Q: What is the target?

A: It is CutA, a divalent-cation tolerance protein from Gammaproteobacteria. The site in question spans helices, strands and loops, mixing nonpolar and aromatic side chains with acidic ones.

Q: Here is the target sequence: MFQVVLCNCPSRVVAEQIAEQLVTEQLVACVNLVPGITSVYQWQGKIEKEDEVMLLIKTTAEIFDELSARIEALHPYEVPEVIALDIQQGNNAYLDWIAGSLK

The starting binder is this nanobody: ELQLVESGGGLVQAGGSLTVSCAASGFTFSTSKMGWSRQAPGKERELVAGIFNTVVTYYADTVKGRFTISRDNAKNTLYLQMNSLKPEDTAMYYCARIRVIRGRYRFIYDYWGQGTQVTVSG

Backbone model:
Amino acid sequence: MFQVVLCNCPSRVVAEQIAEQLVTEQLVACVNLVPGITSVYQWQGKIEKEDEVMLLIKTTAEIFDELSARIEALHPYEVPEVIALDIQQGNNAYLDWIAGSLK
Amino acid sequence: ELQLVESGGGLVQAGGSLTVSCAASGFTFSTSKMGWSRQAPGKERELVAGIFNTVVTYYADTVKGRFTISRDNAKNTLYLQMNSLKPEDTAMYYCARIRVIRGRYRFIYDYWGQGTQVTVSG
């Protein structure tokens, strides 16, 4: 099963550092960095608004547990957001490329 | 017993360089997130640099390109190389073990040392 994994980072620099490492380790085929994300959440009774950069990661379900563990080790947050969405459909050539890019 | 001991502070001319270091003991240094914070008179303490593992670092905008954080896990030592120093960098510098909560780099300082004074004169 092919997956898109979402992970928010506190800055573009952190996002680039994590993305490059994950691609180098062949845990992911591709990472898109999506700037301009405003995250709104409650922390200690207060509403926070923060600028973040989203990683949009292409990988497989088989690798997800290893990928998630590696992101947790690399990510500065104590509890980073790492969530997967299944890819229901994709063109076969691109999906084959994802599979061939992974360890 | 957990200890963080800073050293290497001093007086330096504007445009100069200085390295401060921090000796750590009493906890597993190699897996800890570490940082340097500073506090100038009349100002709030701010984290100027963080090192979260061998890959991921943080720098405050005011020091980017001038300061470099590093660690030597074999010596349990944290470093901050400060280049192109400005009078605005004058502060007490503290080595800290930190936790980072989502957004704004919300830093929770688990522990920090006594600090080392850095004074930059024009």

How are its mutants judged?

A: Structures and outcomes alike come from prediction, not measurement. Each mutant is compared with the parent, the best design so far. Numbering runs sequentially along each chain, without an antibody scheme, and substitutions are always in the binder.

Q: What happens with F to L at position 52, in CDR2, and R to P at position 102, in CDR3?

A: The starting design has no reliable placement on CutA, so the old contacts are unknown. The mutant comes out behind in the prediction. Its placement is also uncertain, leaving the loss unexplained.

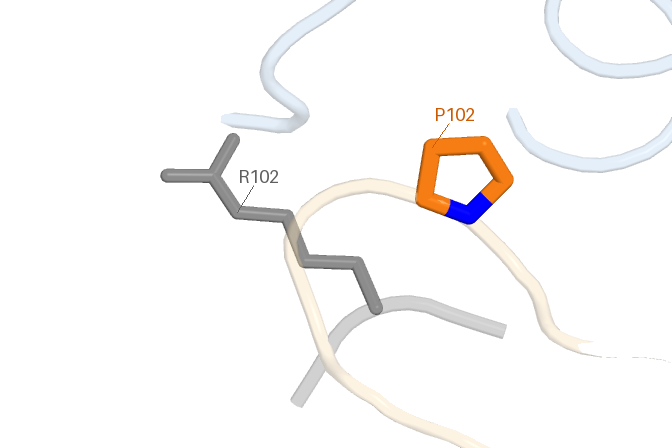
R to P at position 102, with no target residue near enough to draw; close-ups show old side chains gray, new ones orange and target residues blue. The close-ups each come from a single predicted structure, whose polar contacts are dashed; the description keeps to bonds found in a majority of the models.

Q: And R to S at position 102 with G to S at position 103?

A: Neither CDR3 residue has known partners. The modelled interface deteriorates, and the serines have no dependable contacts to suggest why.

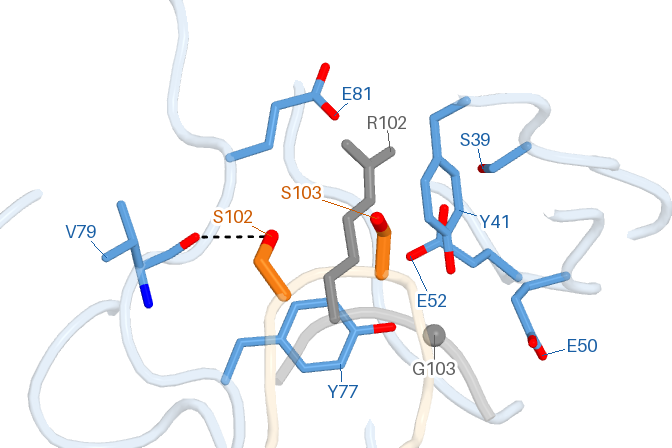
R to S at position 102 and G to S at position 103, near target Y41, E52 and Y77.

Q: What about G to F at position 103 with R to Y at position 104?

A: Again the old contacts are unknown. This aromatic pair comes out behind, still without a settled pose, so the starting design remains the parent.

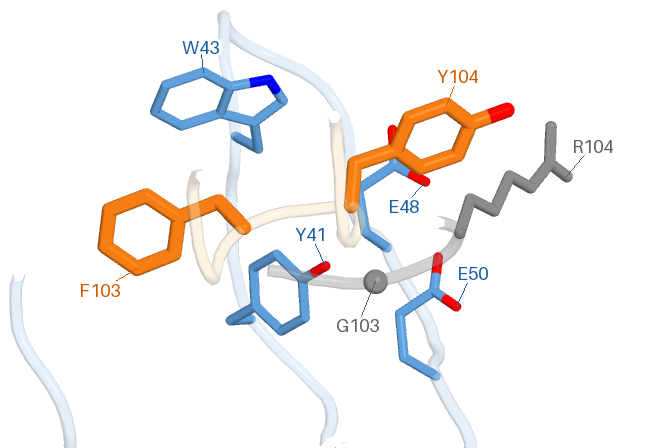
G to F at position 103 and R to Y at position 104, near target Y41, W43 and E50.

Q: How about V to T at position 56, in CDR2, with I to F at position 101, in CDR3?

A: Neither old residue can be placed reliably. The modelled interface improves, and this mutant becomes the parent. T56 hydrogen-bonds to the backbone of target L74, while F101 rests against target W43 and E78. The added hydroxyl or the aromatic ring may help settle the pose, but neither can take sole credit.

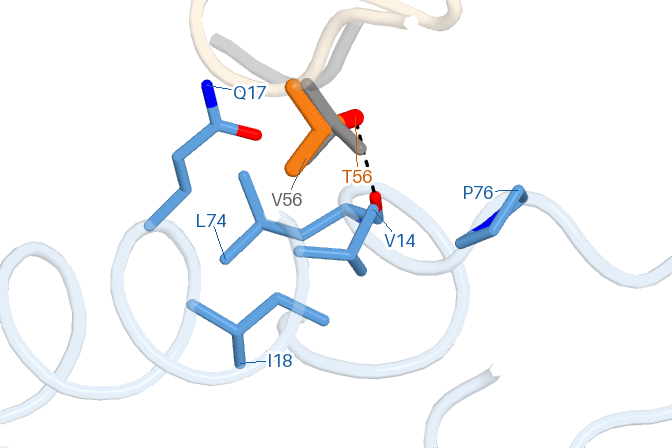
V to T at position 56, near target V14, Q17 and L74.

Q: What does Y to N at position 105 do?

A: This CDR3 tyrosine lies against target P10, S11 and V14, hydrogen-bonding to S11. The mutant comes out ahead and is carried forward. N105 has no lasting target contact, so new contacts do not explain the gain. Perhaps removing the ring lets the loop sit more comfortably.

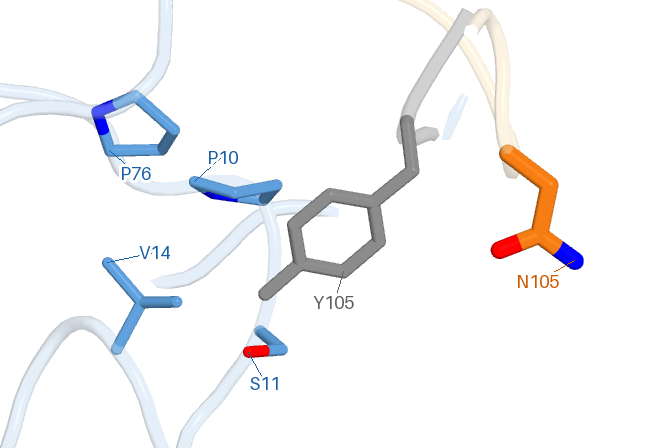
Y to N at position 105, near target P10, S11 and V14.

Q: And F to L at position 52 on its own?

A: F52 sits against target P76. The modelled interface deteriorates sharply, and the pose becomes uncertain. Aromatic faces pair well with proline rings, a fit that branched leucine probably cannot reproduce.

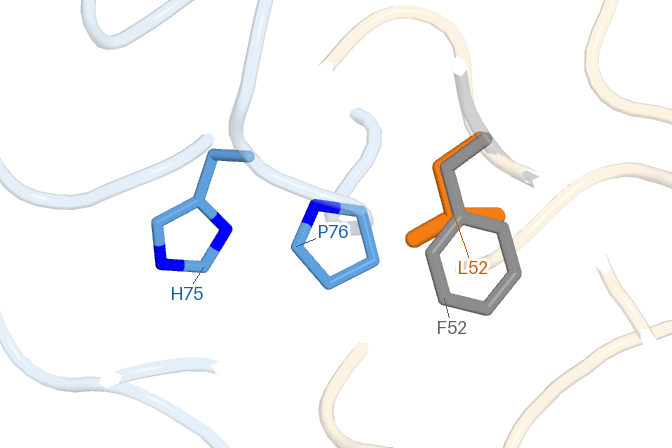
F to L at position 52, near target H75 and P76.

Q: What about N to G at position 53 with T to V at position 56?

A: Both old residues hydrogen-bond to the backbone of target L74; N53 also leans on it and bonds to the backbone of target A73. The prediction is essentially unchanged, and the parent stays. G53 bonds backbone to backbone with target A73, and V56 touches target V14 and L74. Binder K33 trades its salt bridge with target E78 for backbone hydrogen bonds, while binder V55 loses its packing. Gains and losses seem to cancel.

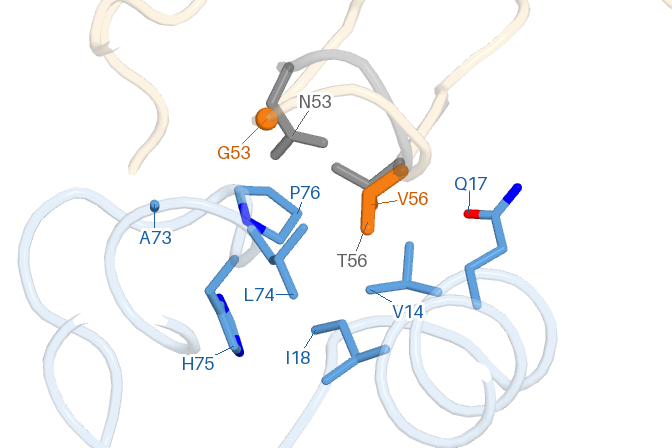
N to G at position 53 and T to V at position 56, near target V14, A73 and L74.

Q: What comes of R to G at position 106?

A: This CDR3 arginine lies along target W43 and forms a salt bridge with target E48. The mutant falls far behind in the prediction, with no trustworthy pose. This parent apparently depends on those contacts, or tolerates a more flexible loop poorly.

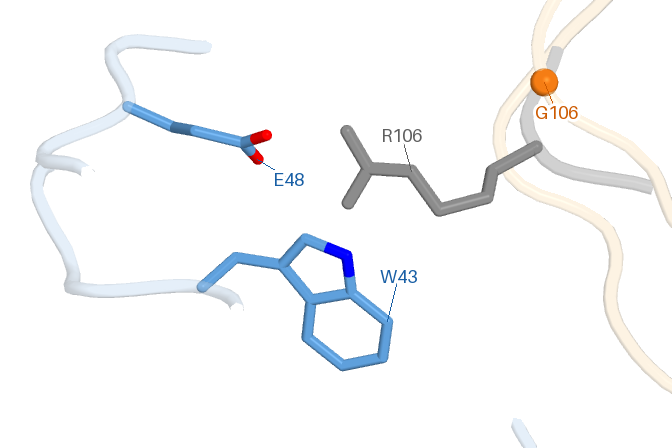
R to G at position 106, near target W43 and E48.

Q: And N to D at position 53 with G to E at position 103?

A: N53 bonds to the backbone of target A73 and L74, while G103 only grazes target Y41 and E50. The modelled interface deteriorates greatly, and the binder can no longer be placed reliably. Aspartate lacks asparagine's hydrogen-bond donor, and target glutamates may repel the added charge, but the substitutions' effects cannot be separated.

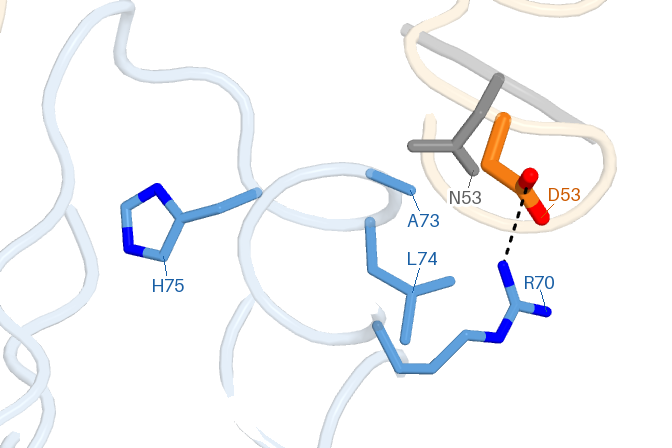
N to D at position 53, near target A73, L74 and H75.

Q: How does Y to D at position 58 fare?

A: This CDR2 tyrosine has no consistent target partner. The mutant comes out ahead and becomes the parent. D58 hydrogen-bonds to target S11 and touches target V14, while binder T56 now nestles against target L74. A short hydrogen-bond acceptor seems to suit this edge better than a bulky ring.

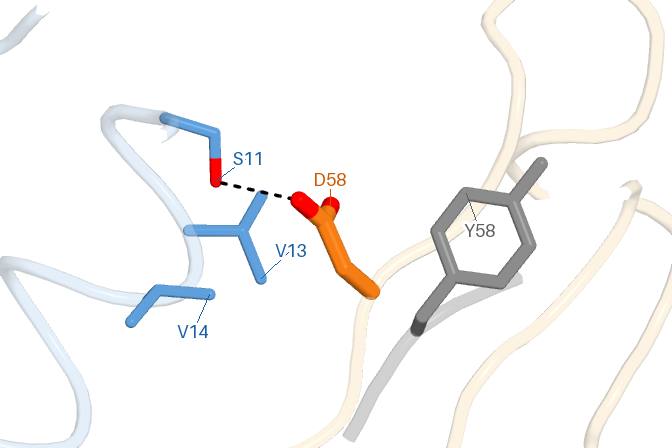
Y to D at position 58, near target S11, V13 and V14.

Q: What about V to H at position 55 with G to F at position 103?

A: V55 rests on target Q21 and L74, and the G103 backbone hydrogen-bonds to target Y77. The prediction puts this mutant far behind, without a dependable pose. Either larger side chain could crowd the interface.

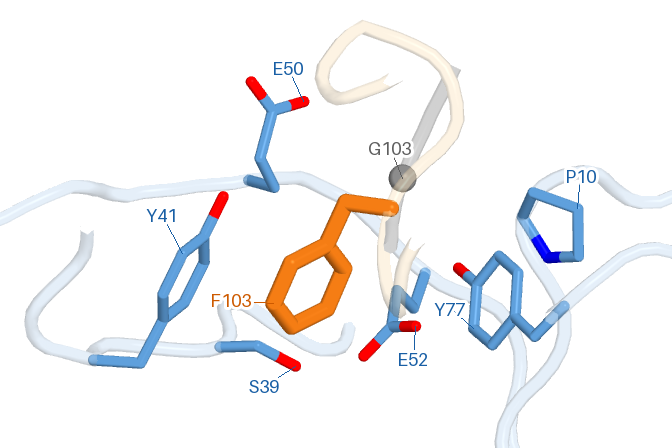
G to F at position 103, near target Y41, E50 and Y77.

Q: And G to E at position 103 alone?

A: The glycine has that backbone bond to target Y77. The modelled interface deteriorates. E103 lies against target Y41 and W43 instead, and its binder neighbours gain contacts, but binder R102 leaves target Y41 and binder R106 loses its salt bridge to target E48. Accommodating a side chain here appears to rearrange the loop at a net cost.

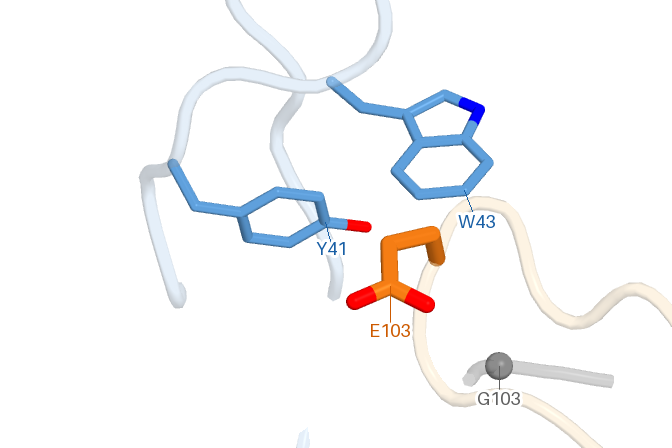
G to E at position 103, near target Y41 and W43.

Q: What does R to G at position 106 do in the current parent?

A: Here R106 touches target W43 and E48, forming salt bridges with target E48 and E50. The mutant comes out about level and is not kept. G106 merely brushes target W43, while binder T56, K64 and R102 gain contacts with target I18, V13 and Y41, respectively. This parent differs from the earlier one only by D58, which may provide enough support to make the arginine dispensable.

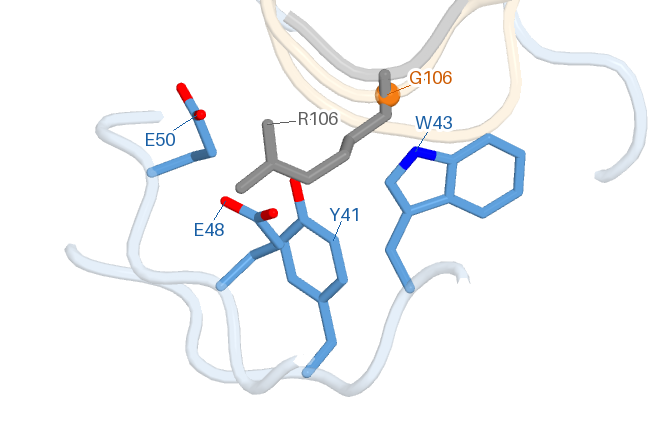
R to G at position 106, near target W43, E48 and E50.

Q: How about T to N at position 57?

A: T57 hydrogen-bonds to target Q17 through both backbone and side chain. The modelled interface improves, giving a new parent. N57 keeps those bonds, and binder D58 now also reaches target V13. A subtle repositioning of CDR2 may account for the gain.

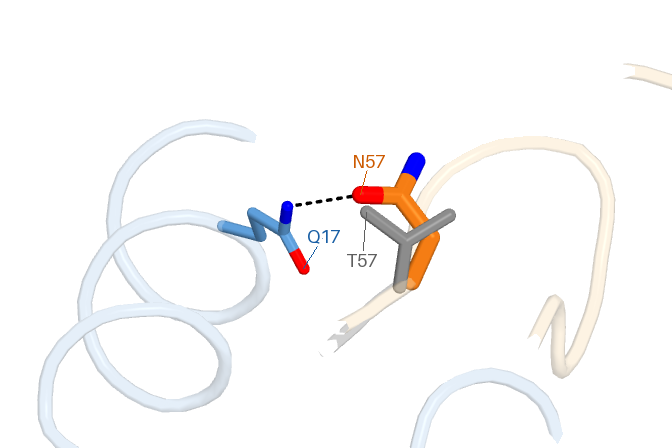
T to N at position 57, beside target Q17.

Q: And V to I at position 100?

A: V100 sits against target P76 and Y77, bonding backbone to backbone with target E78. The prediction hardly moves, so valine stays. Isoleucine preserves these contacts, and extra hydrogen bonds from binder K33, G103 and R104 bring no evident benefit. Either branched side chain seems to fit.

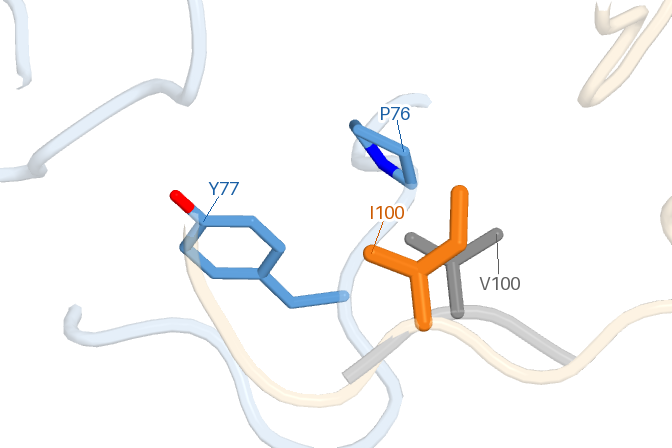
V to I at position 100, near target P76 and Y77.

Q: What happens with K to D at position 33, in CDR1?

A: K33 touches target P76, hydrogen-bonds to its backbone and forms a salt bridge with target E78. The mutant comes out far behind and loses its defined pose. Reversing the charge probably turns attraction into repulsion, besides removing a hydrogen-bond donor.

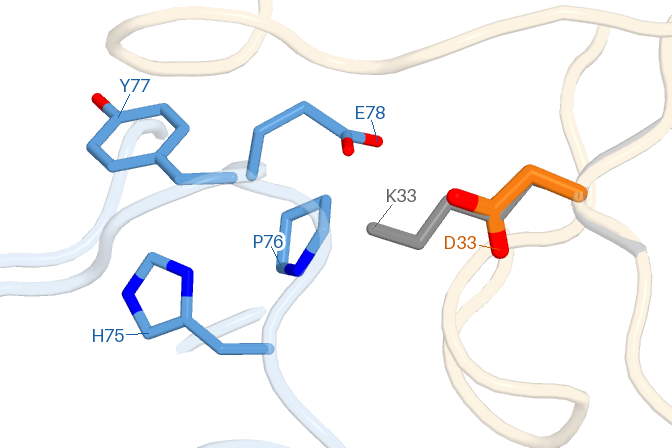
K to D at position 33, near target P76 and E78.

Q: What about F to Y at position 52 with N to T at position 57?

A: F52 contacts target P76, and N57 bonds to target Q17. The modelled interface deteriorates. Both replacements keep those contacts, but binder D58 slips away from target V13, despite some new CDR3 contacts. Undoing the earlier gain at position 57 could suffice, so tyrosine's own effect remains unclear.

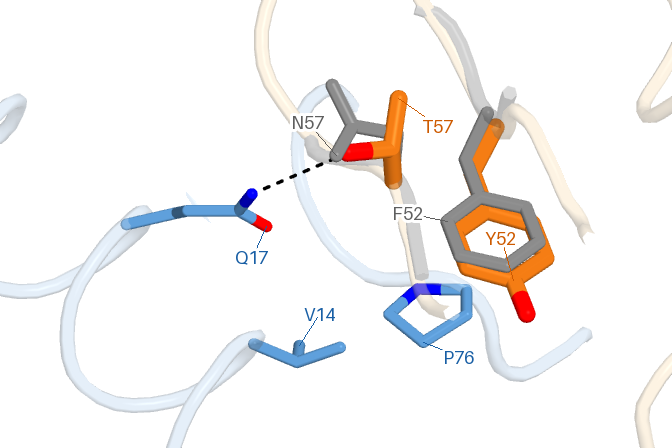
F to Y at position 52 and N to T at position 57, near target V14, Q17 and P76.

Q: And K to Y at position 33?

A: The lysine engages target P76 and pairs with target E78. This mutant lands far behind in the prediction. Y33 still touches target P76 and bonds to the backbone of target H75, but the salt bridge is gone. Binder R99 also leaves target E78, and binder R102 loses its bond to target S39. Together with the aspartate result, this suggests that lysine's charge and flexible reach matter.

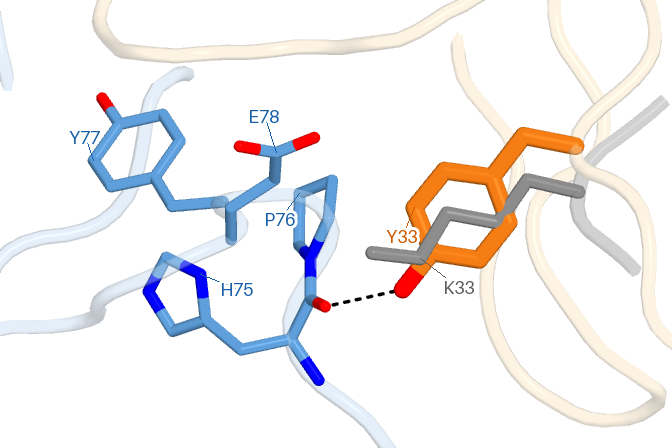
K to Y at position 33, near target H75, P76 and E78.

Q: What does F to I at position 101 do?

A: F101 lies against target W43 and E78. The modelled interface holds roughly steady, and the parent is retained. I101 keeps only the W43 contact, and contacts elsewhere shift, including loss of binder K33's salt bridge. Neither the aromatic ring nor that bridge by itself therefore seems essential here.

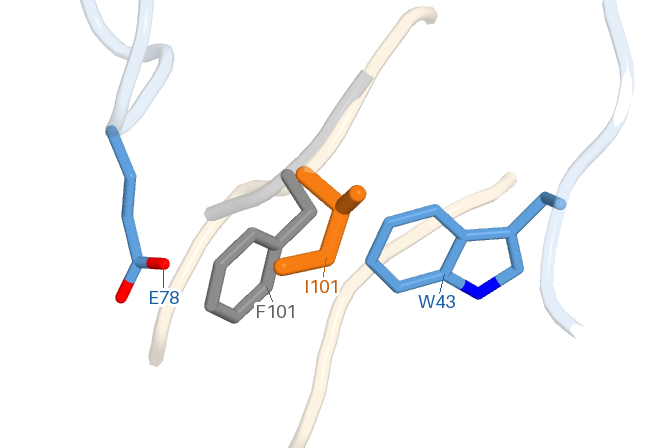
F to I at position 101, near target W43 and E78.

Q: Which design is best overall?

A: It carries V to T at position 56, T to N at position 57, Y to D at position 58, I to F at position 101 and Y to N at position 105. It comes out far ahead of the start, with moderate confidence in its predicted interface. Its sequence is: ELQLVESGGGLVQAGGSLTVSCAASGFTFSTSKMGWSRQAPGKERELVAGIFNTVTNDYADTVKGRFTISRDNAKNTLYLQMNSLKPEDTAMYYCARIRVFRGRNRFIYDYWGQGTQVTVSG

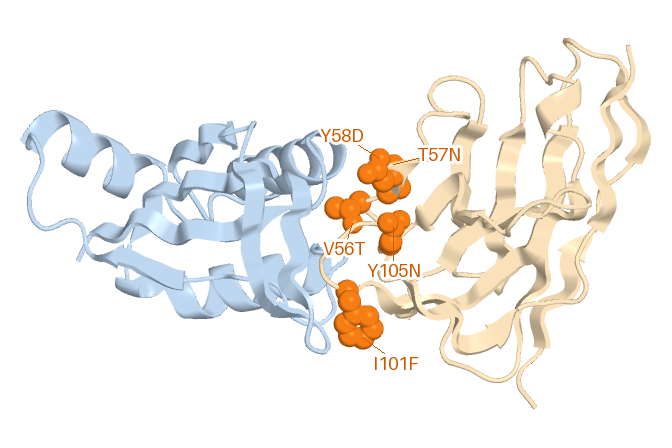
The final complex, with the target pale blue, the binder pale orange and side chains that differ from the start as orange spheres.

Q: So what does this target want from a binder?

A: The predictions favor surrounding the target's P76 to E78 loop with lysine at binder position 33, phenylalanine at 52 and a branched nonpolar residue at 100, whose backbone pairs with the target's.

Along the target helices, they favor compact CDR2 side chains, mostly able to hydrogen-bond: N53, V55 and T56 around target L74, N57 at target Q17, and D58 reaching target V14 and nearby S11.

On the strands, the modelled interface uses a hydrophobic residue at position 101 against target W43, and binder R102 pairs with target E52 and E81, although no mutant isolates that arginine. Glycine is favored at 103 and asparagine over tyrosine at 105, while the need for arginine at 106 depends on the rest of the binder.

The predictions argue against aspartate or tyrosine at position 33, leucine at 52, and glutamate, or possibly any bulky side chain, at 103.